The target is dihydrofolate reductase from Gammaproteobacteria.

Target sequence: MSNNTTKTQNPITLIVAASTNDIIGRDNQLPWHLPRDLAYFKAITTGCPIIMGRKTYESIGKALPNRLNIVITRNPDYQLPDAEVTLSVSDAIAIAQKWLDNQANNNDGSDKNCQSEIHIIGGAAIFAEALPLVDKIYLNRVLADFDGDTYLPAIDWTQFKQTASTHHAADDKNAYAMAFEVYERTKS

Starting minibinder sequence: MENFPFPPGSEEAKKVAERMDELYEKHEKGELTEEEIEEIEYTLENMRNPSMLWYENILFADL

Predicted complex (target, then binder):
Amino acid sequence: MSNNTTKTQNPITLIVAASTNDIIGRDNQLPWHLPRDLAYFKAITTGCPIIMGRKTYESIGKALPNRLNIVITRNPDYQLPDAEVTLSVSDAIAIAQKWLDNQANNNDGSDKNCQSEIHIIGGAAIFAEALPLVDKIYLNRVLADFDGDTYLPAIDWTQFKQTASTHHAADDKNAYAMAFEVYERTKS
Amino acid sequence: MENFPFPPGSEEAKKVAERMDELYEKHEKGELTEEEIEEIEYTLENMRNPSMLWYENILFADL
């Protein structure tokens, strides 16, 4: 058993909504309209860094407020007026961690930021690149099959333990039921 | 009246986006009136334009 008394990096998370057949997108958009899913996304990510690919940024339309927005592209000339741009997931995580470290230094005595996380928000290629580094998965399972062109990458679930699951029934604003599942990577 | 959604890049779409940004500032301050909440809900329901709706739907998802 190792003694680890050093400071640890903030958790790196993957946050995603996926259908029962693992669809996460169609034509660079969500294949569903589920306000409850978006409310969960907003609640989890507000105040935290979010990391995304260029296509996901363009699908949202512009940087989301009250969050550090980091966009990954291999185009070194790509610049955005409202977001940080970088070339890789690892570089994006370094930017996010530096930002969180600076926030902690400026927010003396507050416990609100001690639980801040670094959120990977997509798309599929960014999820796949980030997955070896992910500590925690926020998976909103949309409880239906969808047609789509973009899939949740394969995840080795033996490396994770489900720590929460909350059911939301379909309602007049949300046509499909959902399960808000949380998975944490098991240590050893 | 107007057909929804508005074409991306149209003057109508731009005016709606600008109004929604103004309403979001009020939302963050807790200053929305009931009439303004109804305006947001009407806009989100009727402006299901794929190029713009994800952003605005996230902004007001907690309304």

All structures and binding outcomes described here are computed predictions, not experimental measurements.

Round 1 mutates binder Val16 to Ala and Trp54 to Ile. Val16, in helix 1, makes no stable target contact, while Trp54, in helix 3, packs against target Leu30, Leu38, Ser59 and Ile60. The modelled interface improves, and the variant becomes the current lead. Ile54 keeps only the Ser59 and Ile60 contacts. Binder Met52 gains target Gly61, and binder Pro50 loses target Gln29. The smaller hydrophobic side chain may let the helix settle differently, although neither mutation is tested alone.

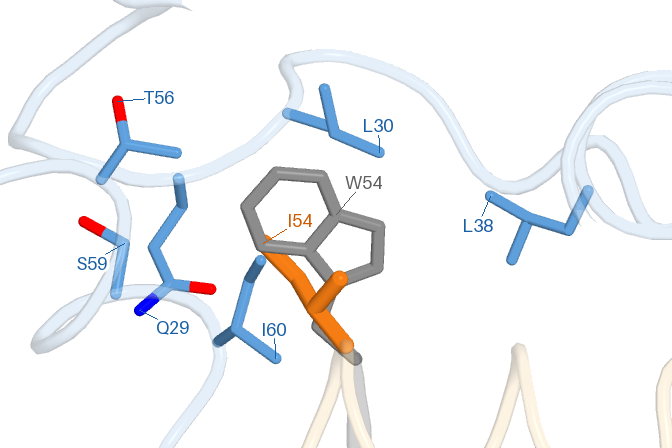
Trp54 to Ile near target Leu30, Leu38, Ser59 and Ile60, with the old side chain gray, the new one orange and target residues blue. These views use one predicted model apiece and draw its polar contacts as dashes; some don't hold up in repeat predictions, and the text doesn't count them.

Round 2 changes binder His27 to Gln and Asp62 to Ile. His27 grazes target Lys42, whereas Asp62, in the C-terminal loop, packs against that lysine and forms a salt bridge with it. The variant is predicted to bind far more weakly. It has no reliable placement on the target, possibly because isoleucine cannot pair with the lysine's charge.

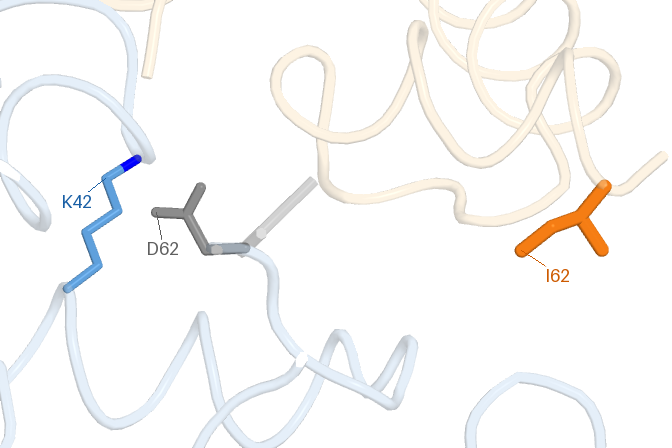
Asp62 to Ile beside target Lys42, with the variant overlaid on the earlier pose.

In round 3, binder Met52 goes to Ala and Ile54 to Arg. The methionine rests on target Gly61 and Lys62, the isoleucine on target Ser59 and Ile60. The pair underperforms severely in silico, and no trustworthy complex emerges. Shortening one side chain while putting a charge beside target Ile60 plausibly disrupts the nonpolar packing.

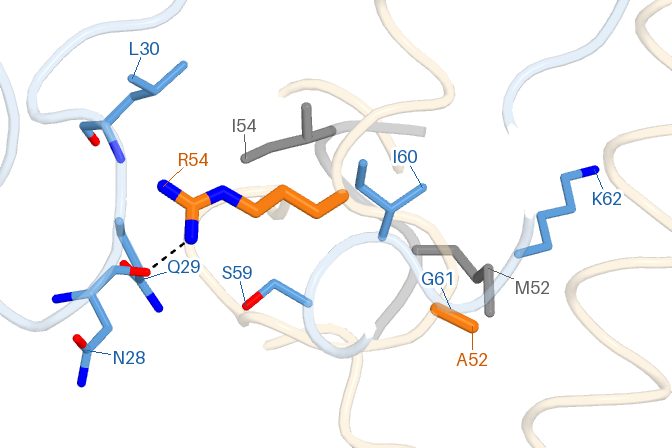
Ile54 to Arg and Met52 to Ala near target Ser59, Ile60, Gly61 and Lys62.

Round 4 combines binder Tyr24 to Phe, at a helix 1 contact with target Pro65, and Ile54 to Tyr, at the contact with target Ser59 and Ile60. The modelled interface deteriorates sharply. Phe24 stays on Pro65, while Tyr54 packs against target Ile60 and Lys62 and hydrogen-bonds to the backbone of target Ala63. Binder Tyr55 loses its packing and backbone hydrogen bond with Ile60, and binder Met52 leaves target Gly61. Helix 3 appears to shift, though either mutation could be responsible.

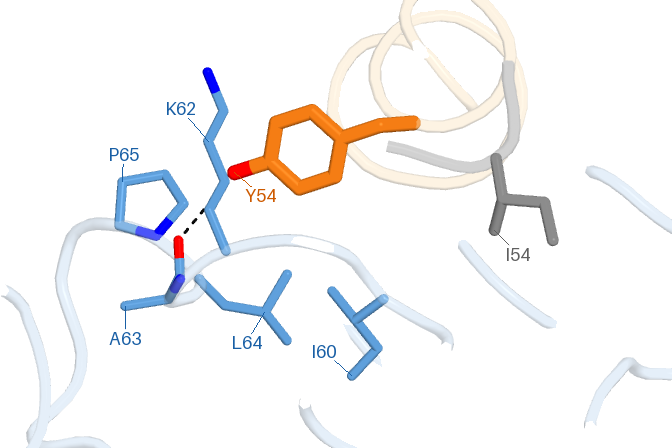
Ile54 to Tyr near target Ile60, Lys62 and Ala63, with the old binder overlaid on the new pose.

Round 5 changes binder Glu28 to Tyr, Met52 to Tyr, Tyr55 to His and Ala61 to Ser. On the target, Glu28 hydrogen-bonds to Asn66, Met52 touches Gly61 and Lys62, and Ala61 sits against Leu38 and Ala39. Tyr55 spans target Ile60, Lys62, Leu64 and Pro65. A much weaker binder is expected, and its position is unresolved. More polar side chains at 55 and 61 may suit their hydrophobic neighbours poorly.

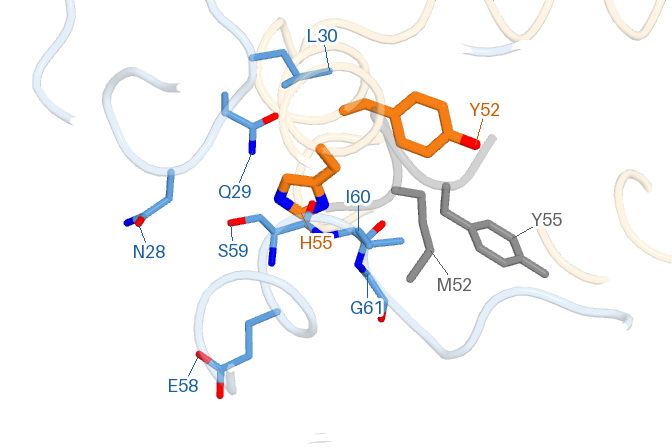
Tyr55 to His and Met52 to Tyr near target Ser59, Ile60 and Gly61, overlaid on the earlier pose.

Round 6 mutates binder Asn57 to Tyr and Ala61 to Gly. Asn57 only brushes target His33 and Leu38, while Ala61 packs on target Leu38 and Ala39. Predicted binding is much weaker. Tyr57 does hydrogen-bond to His33 and pack against it, target Pro35 and Leu38, and binder Tyr24 hydrogen-bonds to target Asn66. However, Gly61 hardly reaches the target and binder Ile54 loses target Ser59. The missing methyl group and a more flexible loop may outweigh the gains.

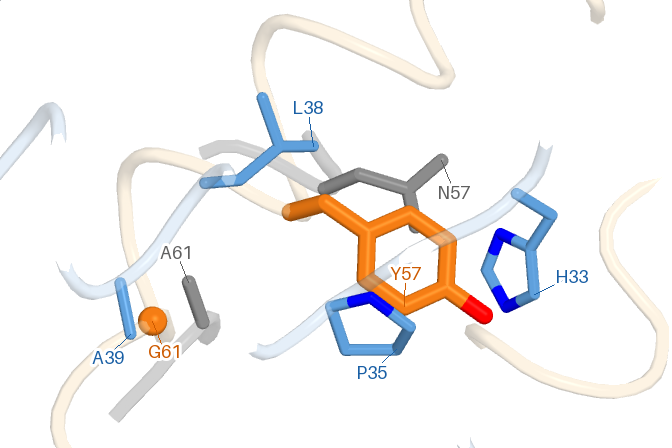
Asn57 to Tyr and Ala61 to Gly near target His33, Pro35, Leu38 and Ala39.

Round 7 changes binder Glu28 to Asn, Asn57 to Ile, Leu59 to Glu and Ala61 to Ile. Leu59 packs against target Pro65, and its backbone hydrogen-bonds to target Lys42. The others touch target Asn66, His33, Leu38 and Ala39 as before. The variant falls far below the current lead in silico, with no dependable binding mode. A charge beside Pro65 and crowding at 61 are both possible causes.

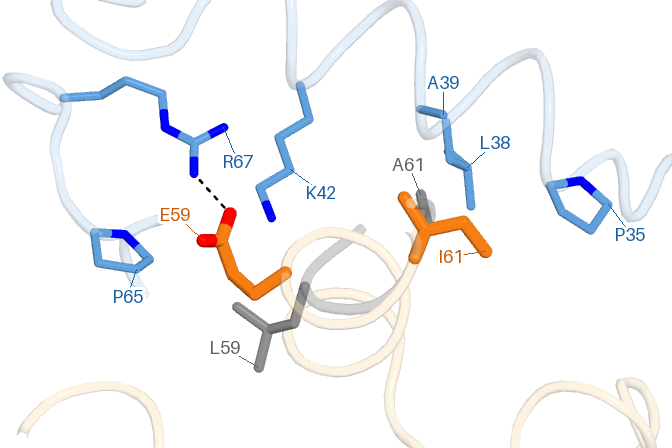
Ala61 to Ile and Leu59 to Glu near target Leu38, Ala39, Lys42 and Pro65.

In round 8, binder Tyr55 goes to Phe and Ala61 to Asp, altering the contacts with the target's Ile60 to Pro65 stretch and with its Leu38 and Ala39. The variant is expected to be a far weaker binder and cannot be placed with confidence. Phenylalanine keeps the ring, so a carboxylate against nonpolar residues is the readier explanation, although it is not isolated.

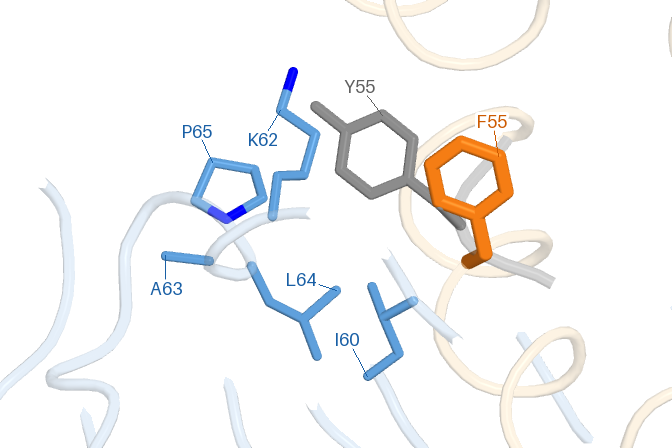
Tyr55 to Phe near target Ile60, Lys62, Leu64 and Pro65.

Round 9 pairs binder Tyr55 to Phe, on the same target stretch, with Asp62 to Leu, at the salt bridge to target Lys42. Predicted binding weakens greatly, and the pose is again uncertain. As in round 2, a hydrocarbon replaces the lysine's charge partner, but loss of the tyrosine hydroxyl could also contribute.

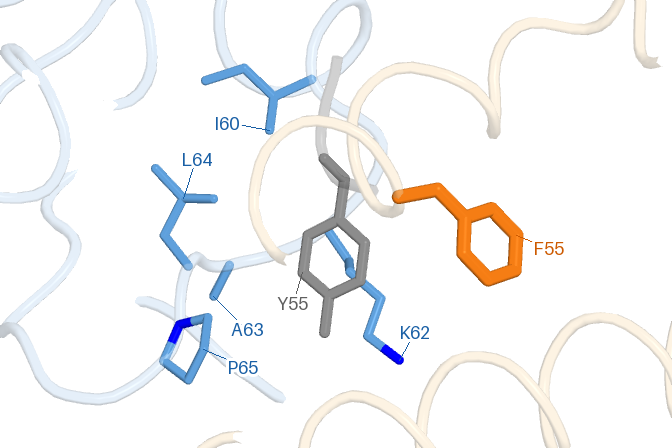
Tyr55 to Phe near target Ile60, Lys62, Leu64 and Pro65, overlaid on the earlier pose.

Round 10 changes binder Glu28 to Ala and Ser51 to Asp. Glu28 hydrogen-bonds to target Asn66, and Ser51, in helix 3, lightly touches target Ile60 and Gly61. The modelled interface deteriorates drastically, leaving no well-defined complex. Alanine's side chain cannot hydrogen-bond, and aspartate may be repelled by nearby backbone carbonyls or target Glu58.

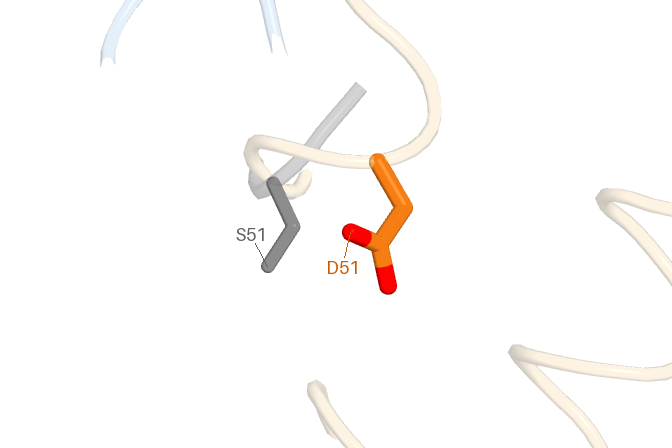
Ser51 to Asp overlaid on the earlier pose, with no target residue close enough to be drawn.

Round 11 mutates binder Glu2 to Ser, Ala13 to Glu, Ile54 to Tyr and Glu56 to Phe. Only Ile54 has stable target contacts, with Ser59 and Ile60. The variant is predicted to bind more tightly and becomes the current lead. Tyr54 keeps both contacts and adds target Leu30, while the other three new residues make no lasting contact. Binder Ser51 now hydrogen-bonds to the backbone of target Glu58 and Ser59. Binder Met52 loses target Gly61, and binder Tyr55 loses its backbone bond to Ile60. Reaching Leu30 may help, but Tyr54 sits differently in round 4, so its value seems to depend on the accompanying mutations.

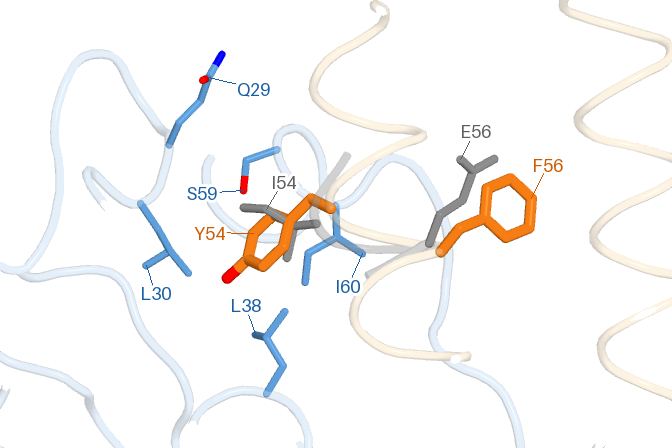
Ile54 to Tyr and Glu56 to Phe, with target Leu30, Leu38, Ser59 and Ile60.

Round 12 changes binder Tyr24 to Gln, Glu28 to Met, Pro50 to Asn and Asn57 to Tyr. The first two contact target Pro65 and Asn66, respectively. Pro50 skims target Gln29 and Ser59, and Asn57 skims target His33 and Leu38. The variant underperforms by a wide margin in silico. Gln24 and Met28 retain only glancing contacts, Asn50 has no stable one, and Tyr57 packs on His33. Binder Ser51 loses both hydrogen bonds, and binder Tyr54 trades Ser59 for Leu38. Both helices seem to loosen their hold.

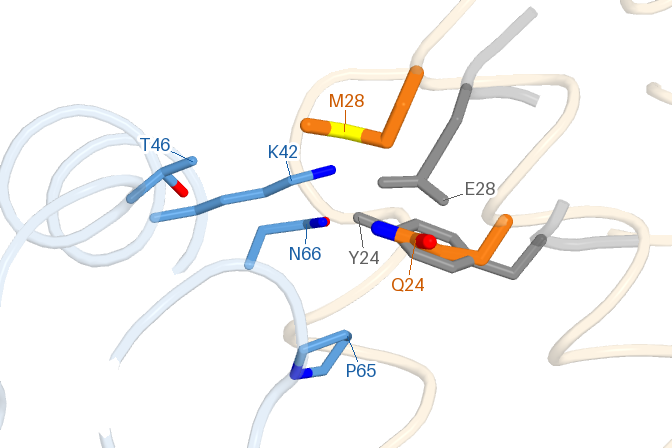
Tyr24 to Gln and Glu28 to Met near target Lys42, Pro65 and Asn66.

In round 13, binder Glu28 goes to Arg and Ile58 to Ala. Glu28 bonds to target Asn66, while Ile58, in helix 3, nestles among target Leu38, Phe41 and Leu64. A far weaker binder is expected, with no credible pose. Alanine probably leaves this hydrophobic pocket underfilled, and the charge reversal may add to the cost.

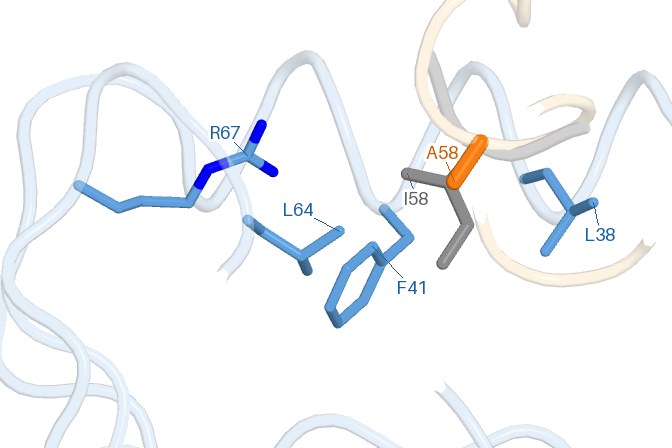
Ile58 to Ala near target Leu38, Phe41 and Leu64, overlaid on the earlier pose.

Round 14 mutates binder Ser51 to Phe and Ile58 to Phe, at the hydrogen bonds to target Glu58 and Ser59 and at the hydrophobic pocket, respectively. The modelled interface deteriorates greatly. Phe51 merely packs on Ser59, and Phe58 leaves target Leu38 to touch target Phe41, Lys42, Leu64 and Arg67. Binder Tyr55 loses target Ile60 and Pro65, and binder Tyr54 swaps Ser59 for Leu38. The added bulk seems to displace helix 3, and new contacts from binder Tyr24 and Asn57 do not compensate.

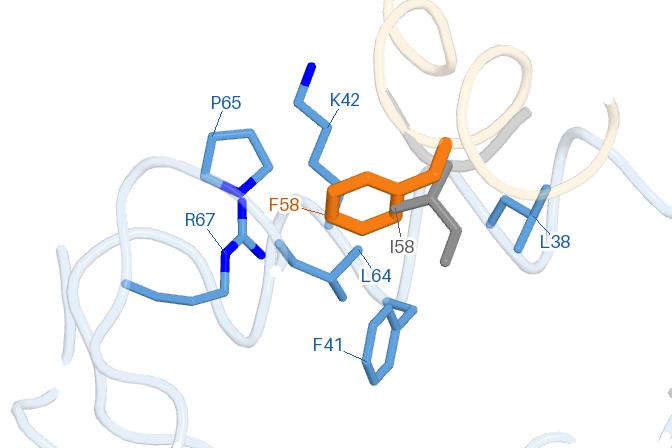
Ile58 to Phe near target Leu38, Phe41, Lys42, Leu64 and Arg67.

Round 15 changes binder Asp21 to Thr, Glu28 to Arg, Asn57 to Ala and Asp62 to Gln. Asp21, in helix 1, forms a salt bridge with target Lys62, and Asp62 forms one with target Lys42. Glu28 bonds to target Asn66, and Asn57 grazes target His33 and Leu38. The variant is predicted to bind much more weakly. Thr21 and Arg28 make no stable contact, Ala57 stays marginal, and Gln62 only brushes target Ala39. Binder Ala61 gains a backbone bond to Lys42 and binder Leu63 packs on Ala39, but losing both salt bridges and the Asn66 bond probably costs more.

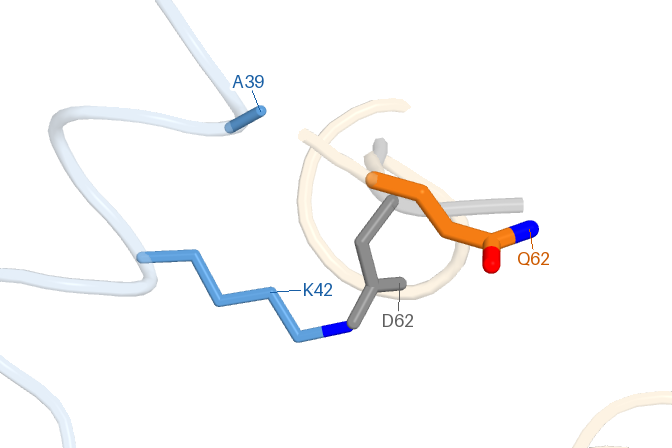
Asp62 to Gln near target Ala39 and Lys42.

Round 16 mutates binder Tyr24 to Met, Pro50 to Tyr, Tyr55 to Trp and Asp62 to Glu. On the target, Tyr24 touches Pro65, Pro50 lies near Gln29 and Ser59, Tyr55 spans Ile60 to Pro65, and Asp62 pairs with Lys42. In silico the variant underperforms heavily and finds no convincing placement. The charge at 62 survives, so crowding by the larger residues is a possible cause.

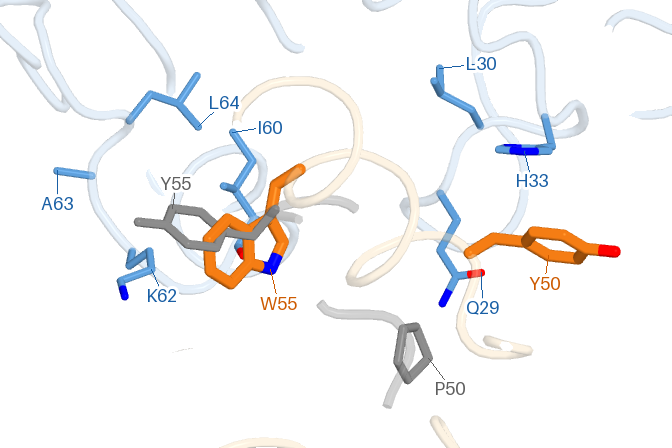
Tyr55 to Trp and Pro50 to Tyr near target Gln29, Ile60, Lys62 and Leu64.

Round 17 changes binder Pro50, Ser51 and Ile58 to Gln, and Leu59 to Tyr. The first two lie by target Ser59, Ile58 fills the hydrophobic pocket, and Leu59 contacts target Lys42 and Pro65. Expected binding is far weaker, and the binder's location is uncertain. A polar amide among target Leu38, Phe41 and Leu64 is one likely liability.

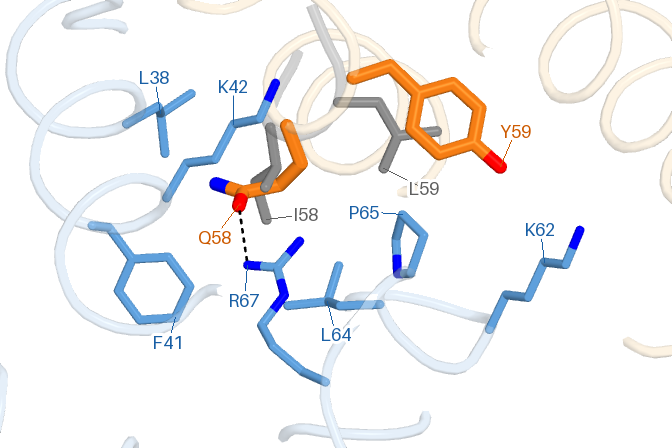
Ile58 to Gln and Leu59 to Tyr near target Leu38, Phe41, Leu64 and Pro65.

Round 18 mutates binder His27 to Tyr and Tyr55 to Ala. His27 grazes target Lys42, and Tyr55 packs against target Ile60, Lys62, Leu64 and Pro65. The modelled interface deteriorates. Tyr27 remains marginal, while Ala55 keeps Ile60 and Lys62 but loses Leu64 and Pro65, which probably explains the decline. The setback is milder than in the other rounds altering Tyr55, suggesting that their companion mutations matter or that an ill-fitting ring costs more than none.

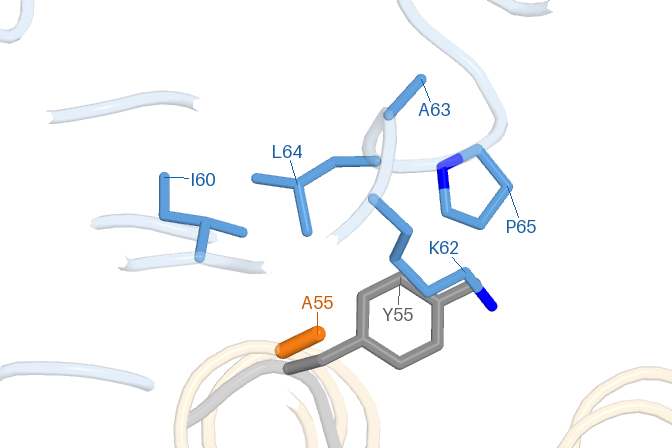
Tyr55 to Ala near target Ile60, Lys62, Leu64 and Pro65.

The best design overall comes from round 11 and carries Glu2 to Ser, Ala13 to Glu, Val16 to Ala, Trp54 to Tyr and Glu56 to Phe. It is predicted to bind far more tightly than the starting design, with a confidently modelled interface.

Final sequence: MSNFPFPPGSEEEKKAAERMDELYEKHEKGELTEEEIEEIEYTLENMRNPSMLYYFNILFADL

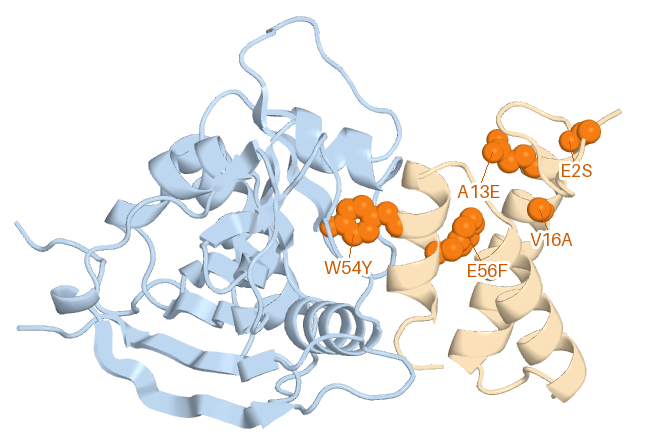
The final complex, with the target pale blue, the binder pale orange and side chains that differ from the start as orange spheres.

The predictions favor a closely fitted hydrophobic face on binder helix 3, although every round combines mutations and individual preferences remain inferred. Ile58 suits the pocket of target Leu38, Phe41 and Leu64. Tyr55 covers target Ile60, Lys62, Leu64 and Pro65, with binder Leu59 and Tyr24 also resting on that proline. Position 54 accepts isoleucine or, in a suitable context, tyrosine against target Ser59 and Ile60. Small residues fit two other sites: Ala61 against target Leu38 and Ala39, and Ser51 bonding to the backbone of target Glu58 and Ser59.

Around this core, the predictions favor acidic binder residues: Asp21 for target Lys62, Asp62 for target Lys42 and Glu28 for target Asn66. They disfavor variants that remove these partners, put charge on the nonpolar face, change the size or polarity of residue 58, or add peripheral contacts at the expense of central packing.